# Side-chain edits to a minibinder against a DUF4280 protein

The target was a DUF4280 domain-containing protein from Bacillales.

Target sequence: MAQVVENLETESTEQEQFSYVVHGAIISCEHGSHLNYLNLPQDHGVYIKGKAVMNVGDRNPENIPTFGVCLQLKKPCTPVCSIDWLEGMENVNVEGKQALLNRCHTQCSAGGGKIDIVHDGQEELEIPIQGF

Starting binder sequence: SDREAAKEFLRMAGEIVFKRGLDEERFIRIVIVQLRKKGLLRAVSEAESRRLFAMYVEQFRRANQ

In silico complex, binder last:
């Protein structure tokens, strides 16, 4: 029998495996020489702790900047992403598209590199923990 | 060279972690995975990479006082 619930078991109550991606997230291309930010020049009007939540449609050149050099093509990286981010949040839409999660990925069609999210952009510390 | 590429990767990672106020210990783990995937740990070991990352973060911190 084929596995029926292969990925669903990761959707238990452990939300730490999946988080919403906000403006300022950090992304990687498999073939890129550097990490970079996931940009959101015009927000969608939804916020978590003051940071704008992104959606799966945020894969255009204004969102995904260069990763430096494309090691596959051996020339400057110019990401070309023709598909929306995959595996967005079910039943949660931000401006008409699924909310972007840290599990999401897309692909650069120029160099064939997988693009994924290595940090969701959410603040670790908004105010330093004081020794009260 | 691969060593220069690794150092630049680490410097840029240090800038990111500082500007975003991220947890340095958690972020360096991400950086090490990326350096490994790109084959750069041969030129700059994990131990040296951690040291350089910390150095770059401190340099950026001092430059932005």

All structures and binding effects described here were predicted by computation, and none was measured.

## 1. Ile30→Lys

Ile30→Lys, in the binder's second helix, had a large positive predicted effect. Isoleucine had rested against target Val118, and lysine kept that contact while adding a hydrogen bond to the valine's backbone. The site probably suited a long side chain with a nonpolar stem and a positively charged tip. This variant became the baseline.

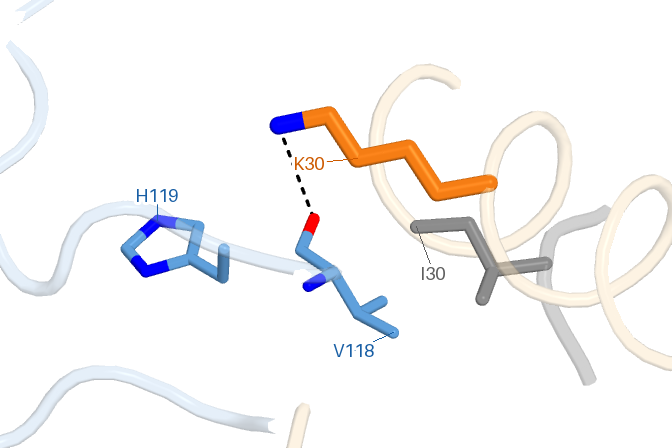
Ile30→Lys beside target Val118 and His119, with the old side chain in gray, the new one in orange and target residues in blue. These views use one predicted model apiece and draw its polar contacts as dashes; the text follows the consensus of the predictions, so the two can differ.

## 2. Arg26→Lys

Arg26→Lys, a turn earlier in that helix, was predicted to be neutral. Arginine had formed a salt bridge with target Glu124, whereas the shorter lysine only grazed it. A positive charge near the glutamate may have been enough without close pairing. The baseline kept Arg26.

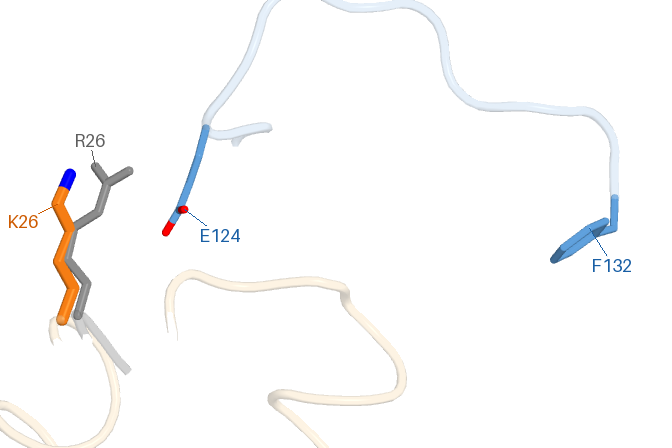
Arg26→Lys with target Glu124 and Phe132.

## 3. Arg26→Met

With Arg26→Met, computed binding went down sharply, and the edit was dropped. The salt bridge to target Glu124 disappeared, methionine found no lasting contact, and the binder shifted on the target. Since lysine had been tolerated, the loss of charge was the likely cause.

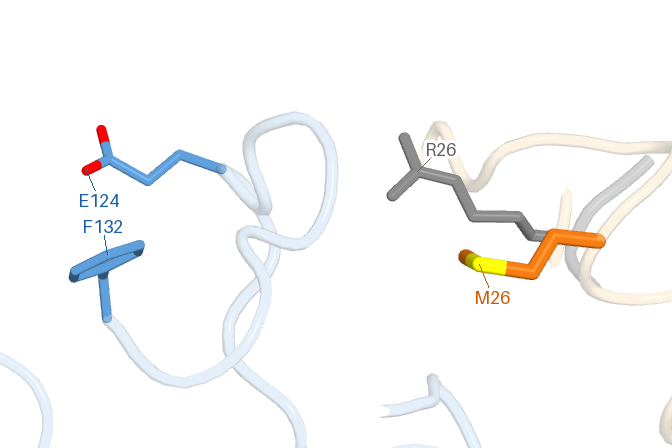
Arg26→Met with target Glu124 and Phe132.

## 4. Arg29→Tyr

Arg29→Tyr, also in the second helix, was predicted to be strongly deleterious. Arginine had made no stable contact with the target, yet the variant could not be placed with confidence. The contacts did not explain the loss, and the baseline stood.

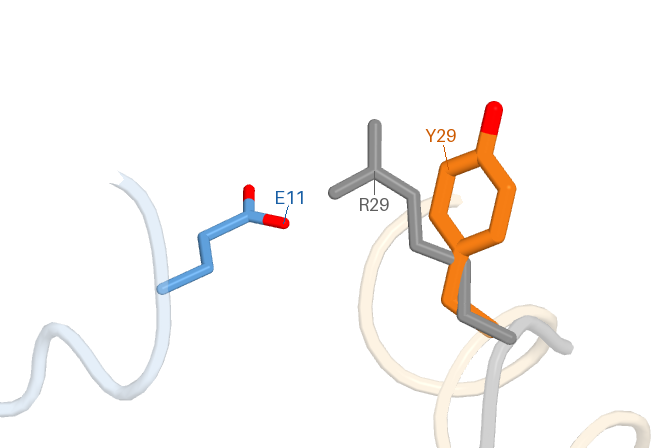
Arg29→Tyr, superimposed on the earlier design's pose, with target Glu11.

## 5. Val33→Pro

The predicted effect of Val33→Pro was strongly negative. Valine had no consistent target partner, and the variant had no reliable bound arrangement. Proline lacks the backbone amide hydrogen that a helix relies on, so it may have distorted the binder's second helix. Val33 stayed.

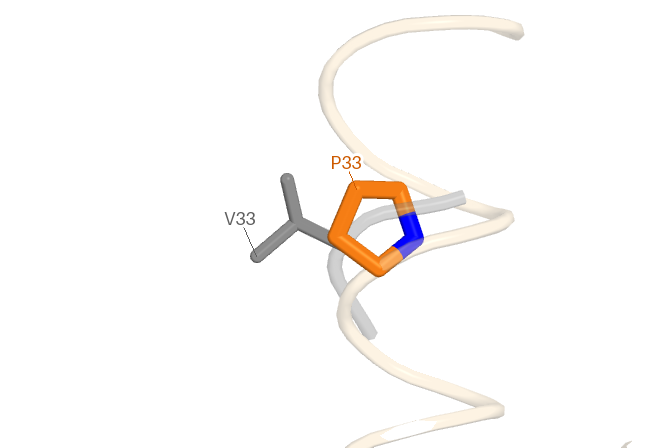
Val33→Pro, superimposed on the earlier design's pose, with no target residue near enough to draw.

## 6. Arg20→Tyr

Computed binding fell steeply with Arg20→Tyr, in the binder's first helix. Despite lying near the like charge of target Lys51, arginine had hydrogen-bonded to the backbone of target Gly24 and leaned on target Tyr37. With tyrosine, the binder's placement became uncertain, perhaps because a rigid ring could not position its polar group as a flexible chain could. The edit was discarded.

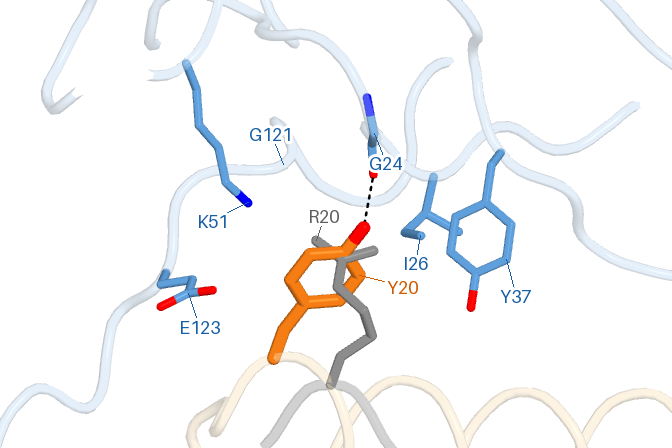
Arg20→Tyr among target residues including Gly24, Tyr37 and Lys51.

## 7. Glu8→Val

Glu8→Val, in the first helix, was predicted to be beneficial and entered the baseline. Glutamate had touched and hydrogen-bonded to target His34; valine gave up the bond and lay against both Ser33 and His34 in that loop. Farther away, binder Gln34 gained a hydrogen bond to target Asp116, and binder Lys38 gained one to the backbone of target Glu30. The benefit could have come from local packing, these distant bonds, or both.

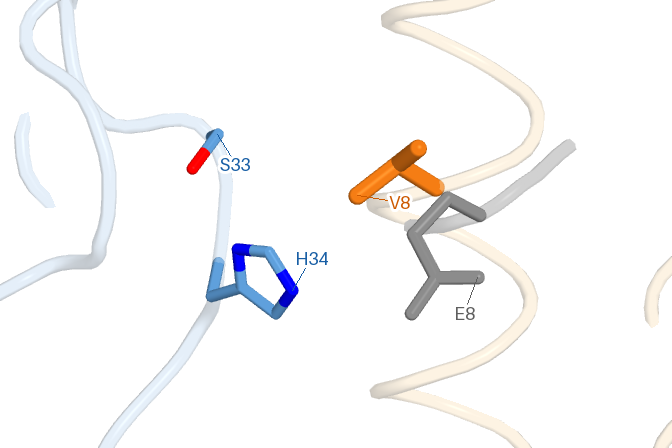
Glu8→Val beside target Ser33 and His34.

## 8. Val44→Met

Val44→Met, in a binder loop, left computed binding about the same. Neither side chain engaged the target steadily. Binder Val8 lost its contact with target Ser33, and binder Lys38 its bond to target Glu30, which suggested that neither interaction was essential. The baseline did not change.

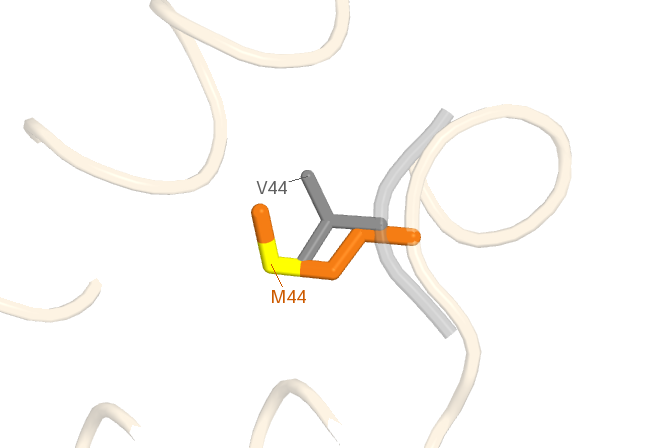
Val44→Met, with no target residue close enough to show.

## 9. Ile16→Tyr

Ile16→Tyr, in the first helix, had a large negative predicted effect and was not kept. Isoleucine had nestled against target Ile26 and Leu35, while the tyrosine variant yielded no dependable complex. Its larger, hydroxyl-bearing ring probably fitted poorly against this hydrophobic patch.

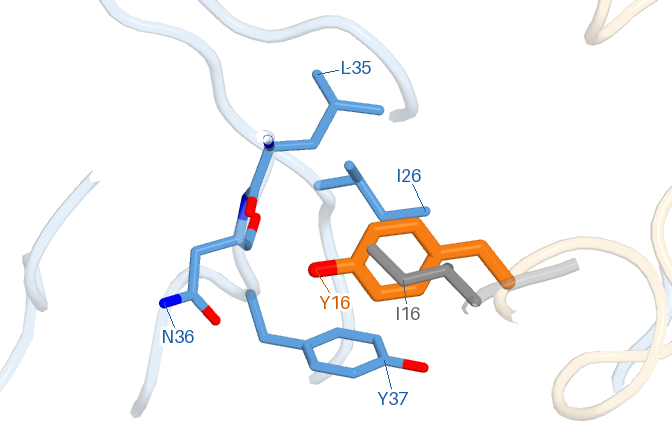
Ile16→Tyr with target Ile26, Leu35, Asn36 and Tyr37.

## 10. Phe27→Met

Phe27→Met, in the second helix, sent computed binding far down. Phenylalanine had covered the same target pair, Ile26 and Leu35. Methionine touched target Ile26 and Val118 instead, the binder moved, and its Gln34 lost the bond to target Asp116. The flat ring seemed to seat the binder in a way that a flexible hydrophobic chain could not. Phe27 remained.

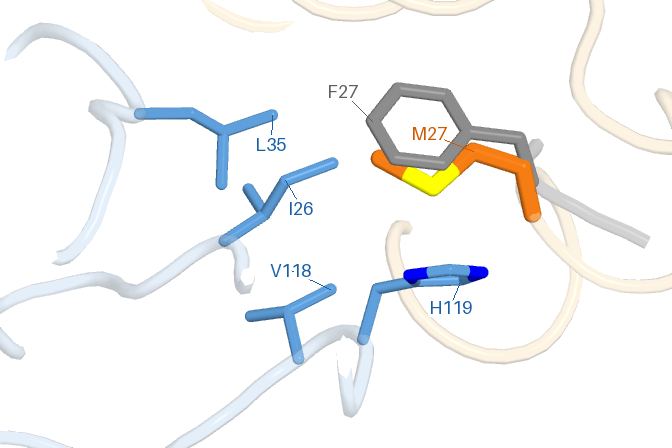
Phe27→Met with target Ile26, Leu35, Val118 and His119.

## 11. Met12→Leu

Met12→Leu, in the first helix, was predicted to be deleterious and was set aside. Both residues lay against target His34 and Leu35. The contacts with target Ser33 and the Glu30 backbone lapsed, but that had been harmless in step 8, so the contacts offered no clear explanation.

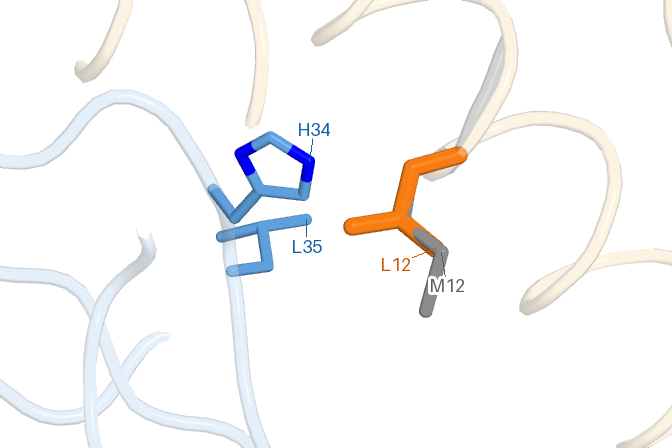
Met12→Leu beside target His34 and Leu35, with the old binder superimposed on the new pose.

## 12. Arg20→Phe

For Arg20→Phe, the predicted effect was strongly negative. Phenylalanine preserved the packing against target Tyr37 but could not hydrogen-bond to target Gly24, and binder Phe27 lost touch with target Leu35. Together with step 6, this suggested that an aromatic ring was a poor substitute for a flexible polar chain here. The baseline was retained.

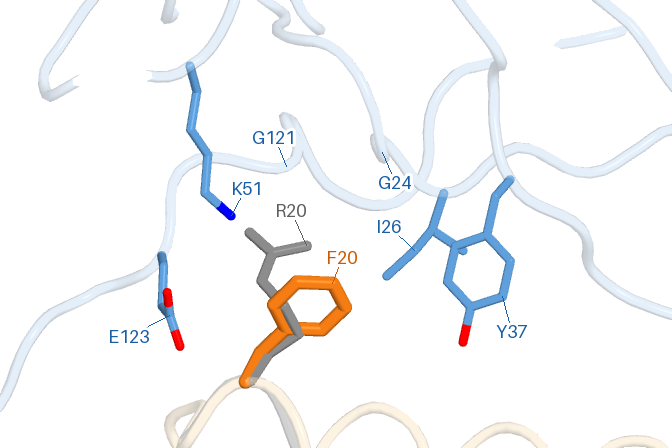
Arg20→Phe near target Gly24, Tyr37 and Lys51, with the old binder superimposed on the new pose.

## 13. Lys30→Arg

Lys30→Arg made no appreciable difference to computed binding. In the current baseline, lysine touched target Val118 without the backbone hydrogen bond seen in step 1; arginine made both contacts. Restoring the bond brought no evident gain, so length or charge may have mattered more than that particular bond. Lys30 was carried forward.

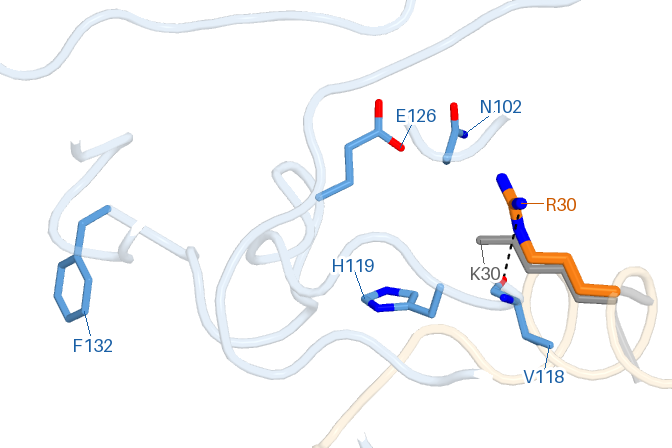
Lys30→Arg among target residues including Val118, His119 and Glu126.

## 14. Arg20→Gln

Arg20→Gln was predicted to be neutral, leaving arginine in the baseline. Glutamine stayed against target Tyr37 and hydrogen-bonded to it in place of target Gly24, while removing the positive charge near target Lys51. The position therefore appeared to need a flexible hydrogen-bonding side chain, with charge optional.

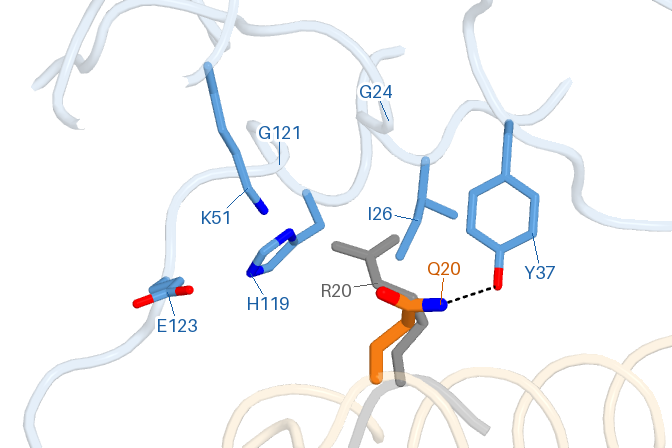
Arg20→Gln among target residues including Gly24, Tyr37 and Lys51.

## 15. Met12→Asn

Computed binding went up with Met12→Asn, which joined the baseline. Asparagine kept the contact with target His34 and exchanged packing against target Leu35 for a hydrogen bond to its backbone. Neither methionine nor leucine could offer a side-chain amide, a plausible reason for the gain. Nearby, binder Ala5 met target Leu71, while binder Val8 lost contact with target Ser33 and His34.

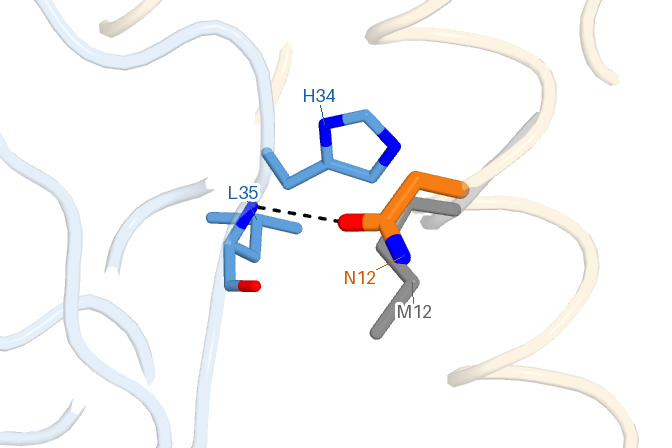
Met12→Asn beside target His34 and Leu35.

## 16. Asp23→Leu

Asp23→Leu, in the loop between the binder's first two helices, was predicted to be highly deleterious and was rejected. The backbone of Asp23 had hydrogen-bonded to target Glu124, and with leucine no convincing binding mode emerged. Because that bond did not use the side chain, the effect was probably indirect: aspartate often caps the start of a helix and may have held this turn in shape.

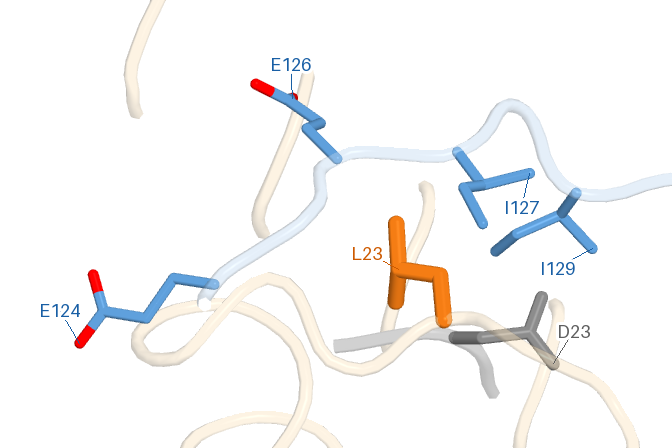
Asp23→Leu with target Glu124, Glu126, Ile127 and Ile129.

## The final design and what the target favored

The best design was the baseline from step 15, carrying Glu8→Val + Met12→Asn + Ile30→Lys. Its predicted binding was far better than that of the start, and its interface was modelled with confidence.

Final binder sequence: SDREAAKVFLRNAGEIVFKRGLDEERFIRKVIVQLRKKGLLRAVSEAESRRLFAMYVEQFRRANQ

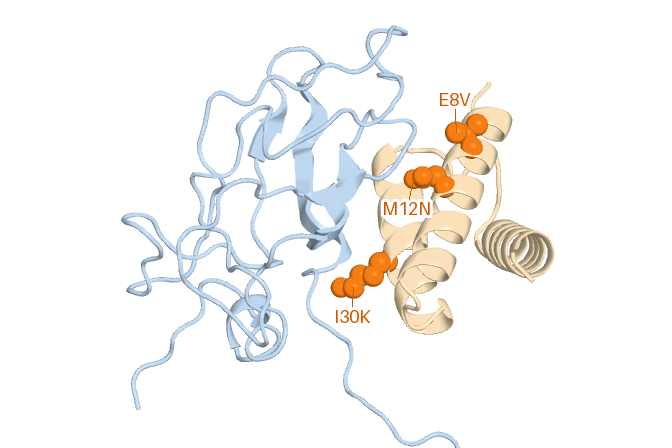
The whole final complex, with the target in pale blue, the binder in pale orange and side chains that differ from the start as orange spheres.

The predictions favored a hydrophobic center, with binder Ile16 and Phe27 over target Ile26 and Leu35. Shape appeared to matter: a compact aliphatic chain suited position 16, and an aromatic ring suited position 27. Binder Ala5, Phe9 and Leu22 added packing but were never varied.

Around that center, the predictions favored polar binder side chains: a small amide at 12 reaching the target backbone, a flexible hydrogen-bonding residue at 20, and lysine or arginine at 30 against target Val118. Binder Gln34, Lys37 and Lys38, also unvaried, made polar contacts with target Ser28, Asp116 and the backbone of Cys29 and Gly32. Valine at 8 and a positive charge at 26 were preferred when tested, although neither held a steady target contact in the final model.

The changes to avoid in the binder, by these predictions, were tyrosine at 16, aromatic rings at 20, leucine at 12, and methionine at 26 or 27. Leucine at 23, tyrosine at 29 and proline at 33 were also strongly disfavored, so a side chain without a target contact was not necessarily free to change.